# Fitting a minibinder to a DUF2690 domain-containing protein

A tryptophan stands out on one β-strand of the target, a DUF2690 domain-containing protein. Its broad ring belongs to a binding site that mixes nonpolar and charged side chains.

Target sequence: MKRTLLALTASAAVALATTAGPAAASNPVDVTKESCFSNQTLRAGCVSLKWDASDRNVRAIGLAWSKGDPKVGAVTELTLQRRTCGGSWSTVSYDADPDGYAVLDTVGSPAYSAGLTGRQWRAKAVVSWKVSGYPSTRGSSVRTTPVFGSC

Starting minibinder, 88 residues: MTREEFRELLRRIRRSRSIEEALSILLDGIEEARRRGEEGFSDEELEEIVEIFGRVLIRFLANEESVAENIEEFNSEVVRELEEFLRR

In silico complex, binder last:
């Protein structure tokens, strides 16, 4: 039925030389995709998407900062988006900090299971700002990360 | 802002005791440089300087590191990245 000794030892030796390498070849590193902006002296912001190699998940982080006078900012929207390759983007997570106007504001998404291939991911943030002491939002900036994930 | 003024700004950032202090030092220096109209950095370079600060901060947050508990490491990373920018 089988030449298990030679085939298995050759496969095991090959597995030790080549497929035992799967642990070494399967040790990808963390990946970060990010997009940042600044508006000279009034506001700045970033959006990041991190893929954690150990847990094989993605999460998004949005960040807004300003001088605090006259303006303060907030991450008023953070979305983590996913698509199958060739498909349309869909939102997986929506997070917001509508009361977070300050010198520094951060918003994070939950983590979601994700591999290196088969799907693509990105994150989008809306950073909004207002004049300190006034209730109305005065403007916003939108940033989207580069895409993570190969097809 | 001159390159010597920028190096002095980096020394102040390295000694800062909070993110807010470090950010305030950076943005105040940039705003004053624009107000004085002095040459040394283009508007695009000044924007890149602010973006470098933001990228370092977001990497700390993405790694779930407390900046407050690691302010010296954060400041050193900001200074190192900005010094590398100067060498371009």
């Amino acid at each position: 039925m089988k030449r298990t000794l030679l085939a298995l030892t050759a496969s095991a030796a090959v597995a030790l030389a080549t497929t035992a390498g799967p642990a070494a070849a399967s040790n990808p590193v963390d990946v970060t995709k990010e997009s940042c902006f600044s508006n000279q002296t009034l506001r700045a912001g970033c959006v990041s998407l991190k893929w954690d190699a150990s847990d094989r998940n993605v999460r998004a982080i949005g960040l807004a900062w300003s001088k605090g006078d006259p303006k303060v900012g907030a991450v008023t929207e953070l979305t983590l988006q996913r698509r199958t390759c060739g498909g349309s983007w869909s939102t997986v997570s929506y997070d917001a900090d509508p009361d977070g106007y300050a010198v520094l504001d951060t918003v994070g998404s939950p983590a979601y299971s994700a591999g290196l291939t088969g799907r693509q991911w990105r994150a989008k943030a809306v950073v909004s700002w207002k004049v300190s002491g006034y209730p109305s939002t005065r403007g916003s900036s939108v940033r989207t990360t580069p895409v993570f994930g190969s097809c | 802002m001159t390159r010597e003024e920028f190096r002095e700004l980096l020394r102040r950032i390295r000694r800062s005791r909070s993110i807010e202090e470090a950010l305030s030092i950076l943005l105040d220096g940039i705003e004053e440089a624009r107000r004085r109209g002095e040459e040394g950095f283009s508007d695009e370079e000044l924007e890149e300087i602010v973006e470098i600060f933001g990228r370092v901060l977001i990497r700390f947050l993405a790694n779930e590191e407390s900046v407050a508990e690691n302010i010296e490491e954060f400041n050193s990373e900001v200074v190192r990245e900005l010094e590398e920018f100067l060498r371009r």

The binder lays helices 2 and 3 against this tryptophan, W65, and the surrounding sheet. Nothing here is measured: all structures and outcomes are computed predictions. Each candidate is made from the best design so far, called the baseline, and compared with it.

## Candidate 1: positions 61 and 62

In binder helix 3, L61 rests on target I61 and T106, and A62 on target K50. If we introduce L to E at position 61 and A to I at position 62, we see looser predicted binding. The variant finds no reliable placement. A charge on a nonpolar surface could be responsible, as could crowding by isoleucine.

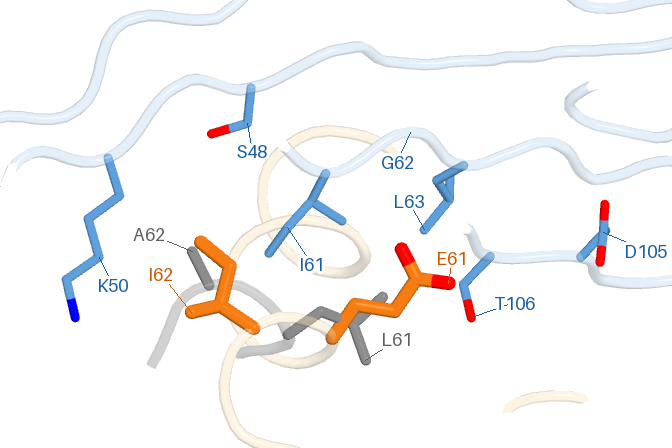
L to E at position 61 and A to I at position 62, overlaid on the baseline pose, with old side chains gray, new ones orange, and target residues including K50, I61 and T106 blue. Each close-up shows one of several predicted models, with close polar atoms joined by dashes; a bond that most other predictions lack is treated as absent in the text.

## Candidate 2: positions 57 and 59

L to Q at position 57 and R to L at position 59 replace a helix 3 leucine touching target L63 and an arginine salt-bridged to target E34. With both in place, the binder is predicted to hold more loosely. Its position becomes uncertain, perhaps because it gives up both nonpolar packing and a charge pair.

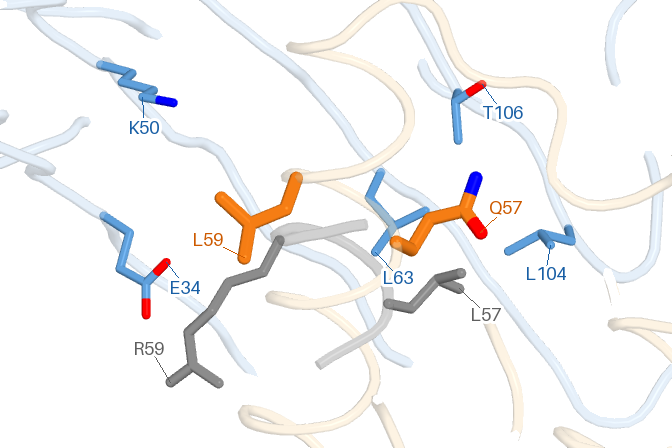
L to Q at position 57 and R to L at position 59, with target E34, L63 and L104.

## Candidate 3: positions 59 and 64

Binder R59 pairs with target E34, while binder E64, in a loop, pairs with the target's own R59. Combining R to L at position 59 with E to L at position 64 disfavors predicted binding. No dependable complex emerges, plausibly because leucine can maintain neither salt bridge.

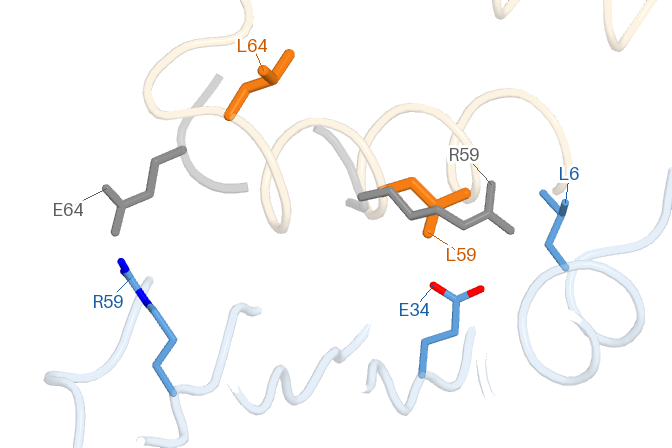
R to L at position 59 and E to L at position 64, with target E34 and R59.

## Candidate 4: positions 28, 55 and 59

This candidate has D to N at position 28, R to L at position 55 and R to E at position 59. Binder D28, in helix 2, pairs with target K67, and both arginines with target E34. Predicted recognition is poorer than in the baseline. The docking is unresolved, but losing these charge pairs and placing an acid near target E34 probably hurts.

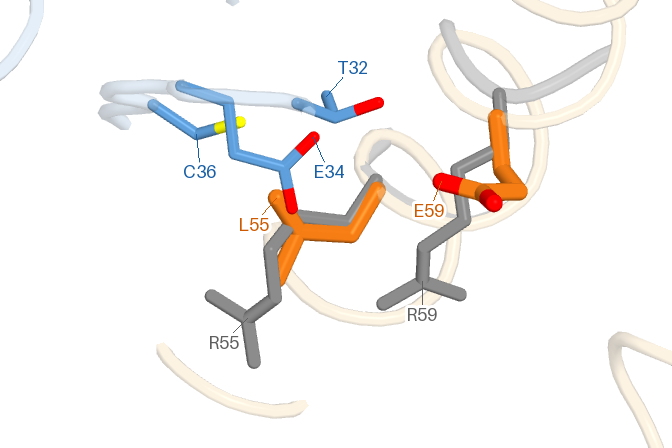
R to L at position 55 and R to E at position 59, overlaid on the baseline pose by target E34 and C36.

## Candidate 5: position 57

L to Y at position 57 replaces the helix 3 leucine lying against target L63. Our calculations indicate that it strongly favors complex formation, and this becomes the baseline. Tyrosine keeps target L63 and reaches L104 and T106, while binder L23 also meets target L104. The larger ring probably covers a surface that leucine leaves partly open.

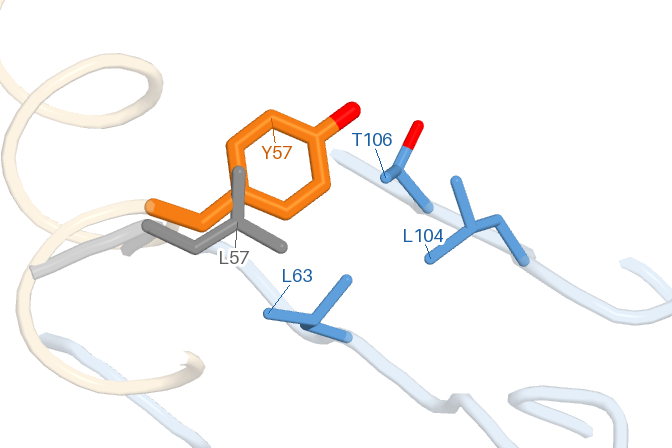
L to Y at position 57, with target L63, L104 and T106.

## Candidate 6: position 55

R to W at position 55 replaces a helix 3 arginine lying along target E34 and C36. The expected effect on affinity is severely detrimental. No trustworthy binding arrangement appears. A rigid, neutral ring may suit this acidic spot less than a flexible, positive side chain.

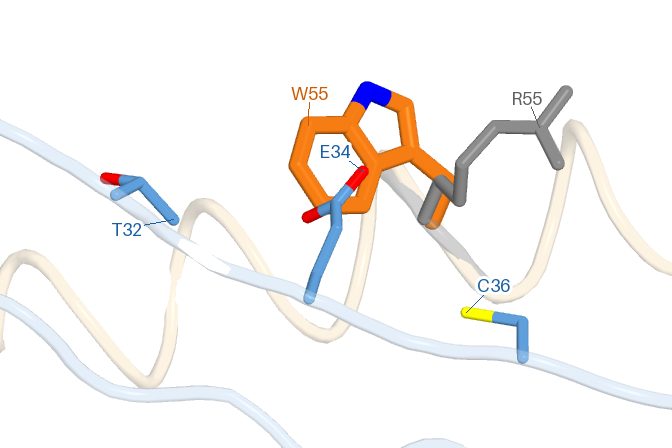
R to W at position 55, overlaid on the baseline pose by target T32, E34 and C36.

## Candidate 7: position 58

Binder I58, in helix 3, nestles among target C46, V47, S48, I61 and L63. If we introduce I to A at position 58, we see much looser predicted binding. The binder has no clear seat, probably because alanine's methyl group cannot fill the space isoleucine occupies.

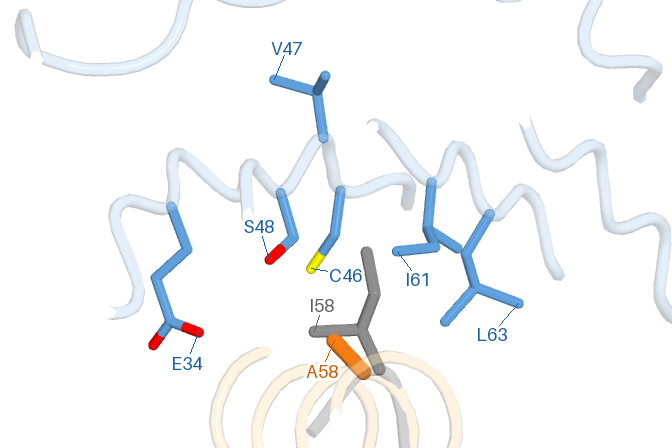
I to A at position 58, overlaid on the baseline pose by target C46, V47, I61 and L63.

## Candidate 8: positions 31, 47 and 59

The substitutions are E to V at position 31, E to R at position 47 and R to H at position 59. Binder E31, in helix 2, pairs with target K67. In helix 3, E47 hydrogen-bonds to target S38 and Q40, and R59 pairs with target E34. Once all three change, the binder is predicted to hold far more loosely. Its placement is unreliable, and any of these polar changes could be responsible.

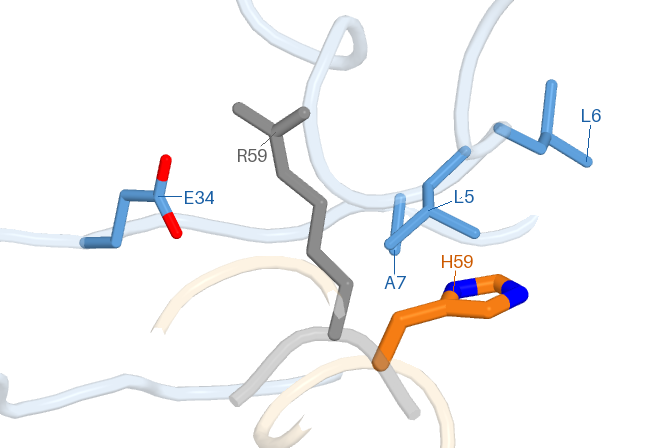
R to H at position 59, with target L5, L6, A7 and E34.

## Candidate 9: positions 23, 27 and 61

Binder L23 touches target W65 and L104, binder L27 target L42 and K67, and binder L61 target I61 and T106. Within this interface, L to V at position 23, L to I at position 27 and L to S at position 61 together strongly disfavor predicted binding. No convincing complex forms. Shortening or reshaping these leucines probably loosens the packing of both helices.

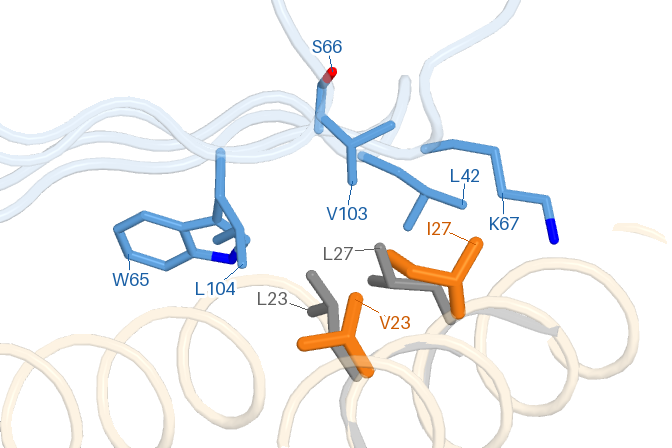
L to V at position 23 and L to I at position 27, overlaid on the baseline pose by target L42, W65, K67 and L104.

## Candidate 10: positions 27 and 73

L to F at position 27 changes a helix 2 contact with target L42 and K67, while E to S at position 73 changes a helix 4 residue with no lasting target contact. Predicted recognition improves over the baseline, and both substitutions carry forward. Phenylalanine adds target T41, W65 and S66, although some contacts elsewhere lapse, including binder R59's salt bridge. The ring's wider reach may help, but this pair cannot separate the two effects.

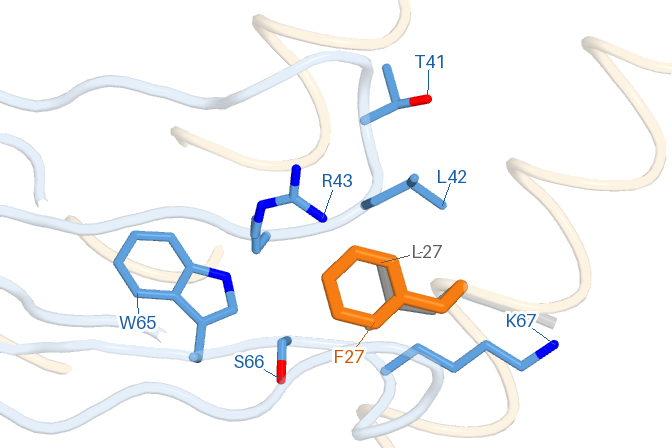
L to F at position 27, with target T41, L42, W65 and K67.

## Candidate 11: position 27

F to A at position 27 removes the ring spanning target T41, L42, W65, S66 and K67. Our calculations indicate that this disfavors complex formation. Alanine reaches only target K67. Helix 3 regains some contacts, but in this baseline they apparently cannot make up for the ring.

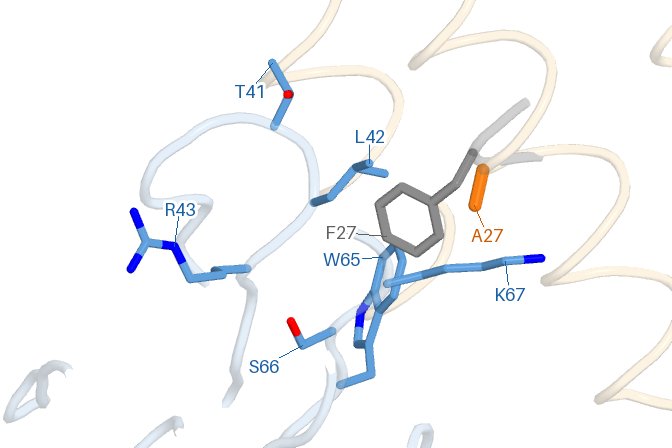
F to A at position 27, with target L42, W65 and K67.

## Candidate 12: position 31

E to R at position 31 reverses the charge of a helix 2 residue paired with target K67. The expected effect on affinity is severely detrimental. Arginine finds a new partner in target D69, but binder D28 loses target K67 and binder F27 loses target L42. A positive charge beside the lysine probably disturbs the helix's fit.

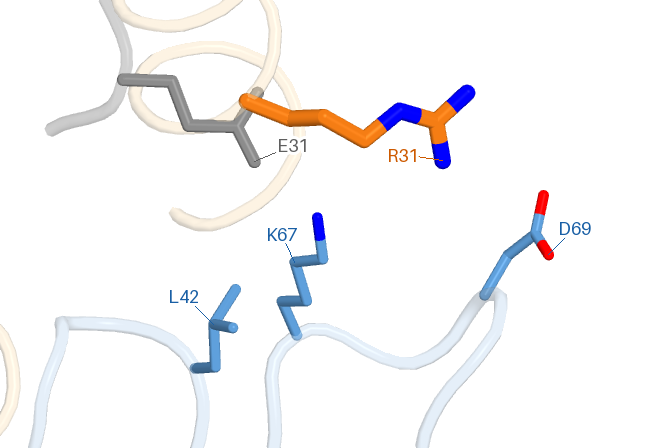
E to R at position 31, with target L42, K67 and D69.

## Candidate 13: position 27

Binder F27 covers the patch around target L42 and W65. If we introduce F to L at position 27, we see looser predicted binding. Leucine retains only target K67. Because binder S73 stays, this reversal shows that phenylalanine itself helps this baseline, probably through broader packing.

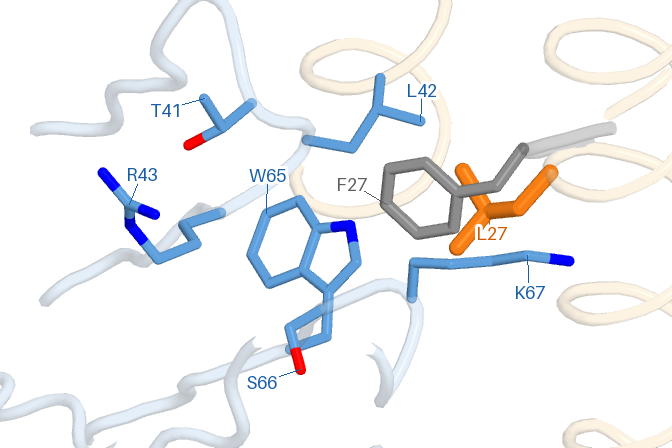
F to L at position 27, with target L42, W65 and K67.

## Candidate 14: positions 28 and 57

D to Q at position 28 alters a partner of target K67, and Y to H at position 57 alters the ring on target L63, L104 and T106. With both in place, the binder is predicted to hold more loosely. Glutamine makes no lasting contact. Histidine hydrogen-bonds to target W65 but loses T106, and binder L23 leaves target L104. The new bond seemingly cannot repay the lost packing and salt bridge.

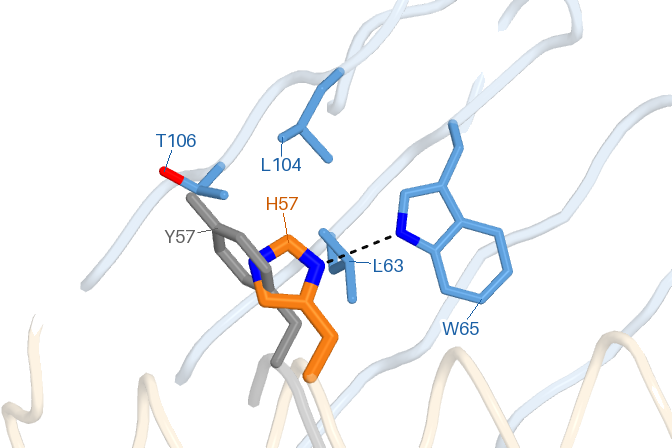
Y to H at position 57, with target L63, W65, L104 and T106.

## Candidate 15: positions 27, 41 and 54

This candidate combines F to A at position 27, F to L at position 41 and G to L at position 54. Binder F27 covers target L42, W65 and their neighbors, binder F41 lies in a loop without lasting target contact, and G54 in helix 3 only grazes target L63 and W65. Together the substitutions favor predicted binding, and all enter the baseline.

Binder L54 now presses on target A44, G45, C46, L63 and W65. Binder A27 touches target W65 and K67, while binder I30 and E31 reach target L42. Alanine alone hurts in candidate 11, so filling the gap above glycine plausibly compensates, though that substitution is never tested alone.

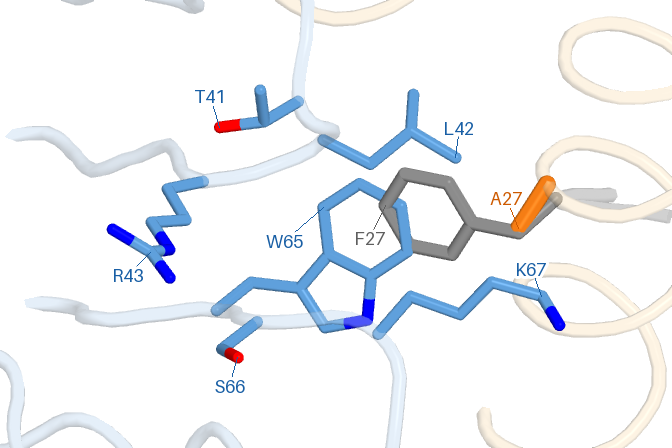
F to A at position 27, with target T41, L42, W65 and K67.

## Candidate 16: positions 23, 31 and 59

Here we have L to M at position 23, E to K at position 31 and R to L at position 59. Binder L23 touches target W65 and L104, binder E31 touches target L42, and binder R59 pairs with target E34. Predicted recognition is far poorer than in the baseline. The geometry is uncertain, but repulsion from target K67 and a missing salt bridge are plausible causes.

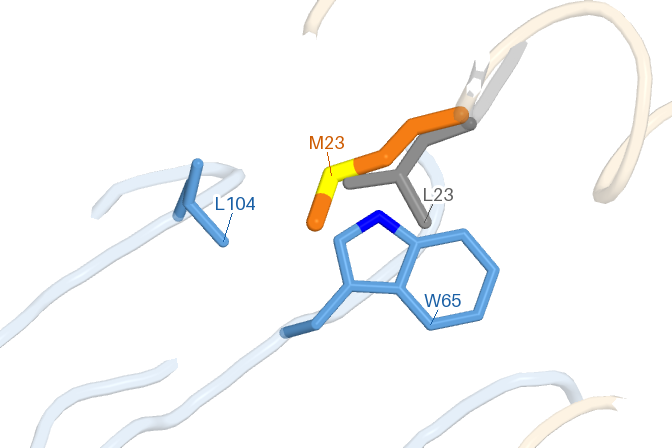
L to M at position 23, overlaid on the baseline pose by target W65 and L104.

## Candidate 17: positions 31 and 54

E to A at position 31 trims a side chain touching target L42, and L to Y at position 54 enlarges the one seated on target A44, G45, C46, L63 and W65. Our calculations indicate that the pair strongly disfavors complex formation. No reliable fit is found. Tyrosine may overfill the hollow, although losing the glutamate could also matter.

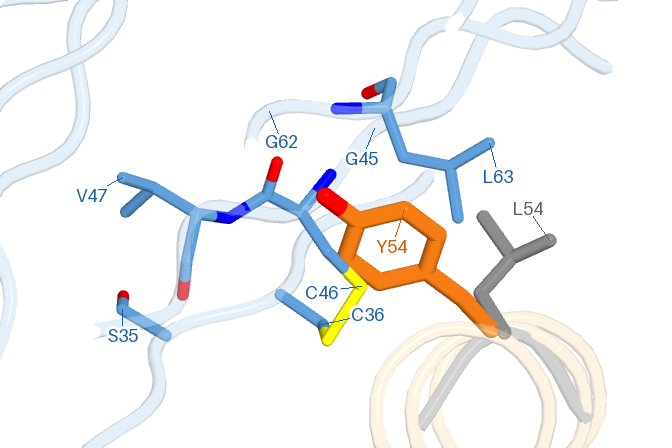
L to Y at position 54, overlaid on the baseline pose by target G45, C46 and L63.

## Candidate 18: positions 27 and 57

A to M at position 27 changes a contact with target W65 and K67, and Y to L at position 57 one with target L63 and L104. The expected effect on affinity is severely detrimental. Both new residues keep those partners, so their own contacts explain little. However, binder I19 and L23 lose target L104, and binder I30 loses target L42, suggesting that helix 2 sits less snugly.

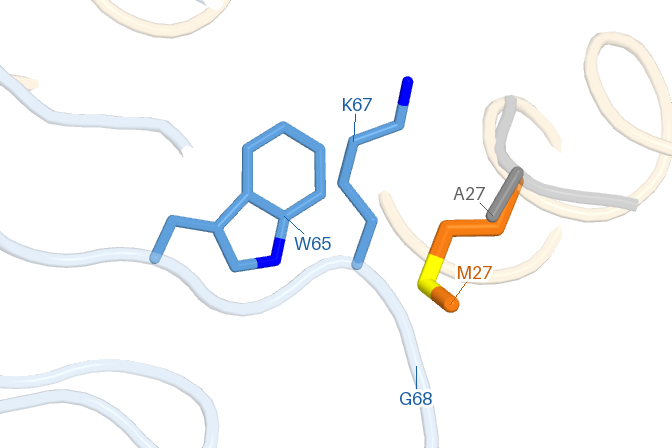
A to M at position 27, with the baseline binder overlaid on the new pose by target W65, K67 and G68.

## Candidate 19: position 43

Binder D43, in helix 3, rests against target Q40. If we introduce D to N at position 43, we see roughly steady predicted binding, and the baseline stays. The similarly shaped asparagine keeps the contact, suggesting that charge matters little here.

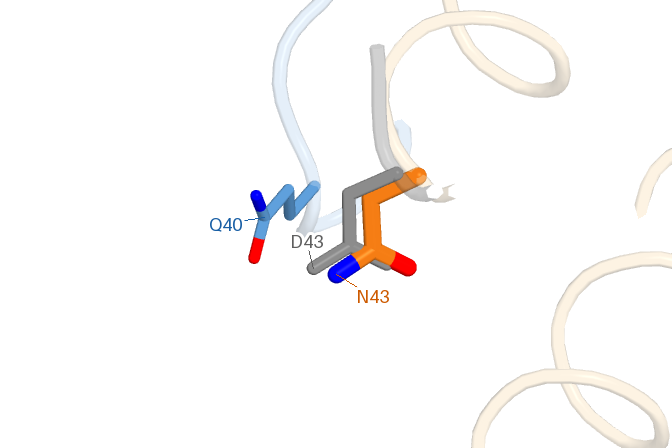
D to N at position 43, with target Q40.

## What the predictions favor

The best design is candidate 15, predicted to bind far better than the start. It carries A27, L41, L54, Y57 and S73.

Final sequence: MTREEFRELLRRIRRSRSIEEALSILADGIEEARRRGEEGLSDEELEEIVEIFLRVYIRFLANEESVAENIESFNSEVVRELEEFLRR

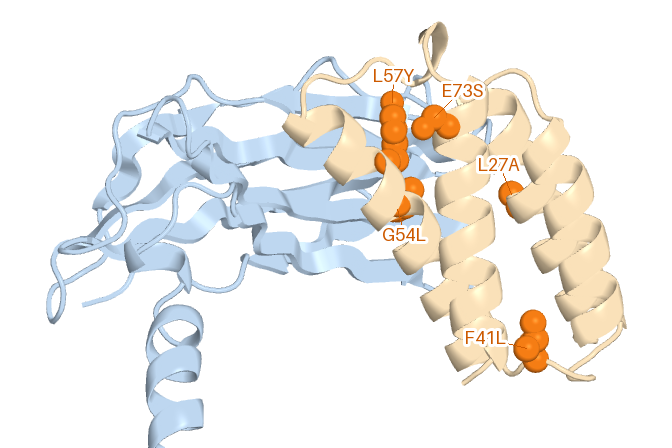
The final complex, with the target pale blue, the binder pale orange and side chains that differ from the start as orange spheres.

The predictions favor a largely nonpolar face on helix 3, over target C46, L63, W65 and L104. Single substitutions support tyrosine at binder position 57 and isoleucine at 58. Leucines at 54 and 61, and at 23 in helix 2, have support only from combined changes. Position 27 seems to depend on its surroundings: phenylalanine does best while 54 is glycine, yet alanine serves in the best design.

Around this core, the predictions favor complementary charges: binder R55 and R59 by target E34, binder D28 and E31 near target K67, and binder E64 by target R59. They argue against a positive charge at binder position 31, tryptophan at 55 and a small residue at 58, and less certainly against tyrosine at 54 or a polar side chain at 61.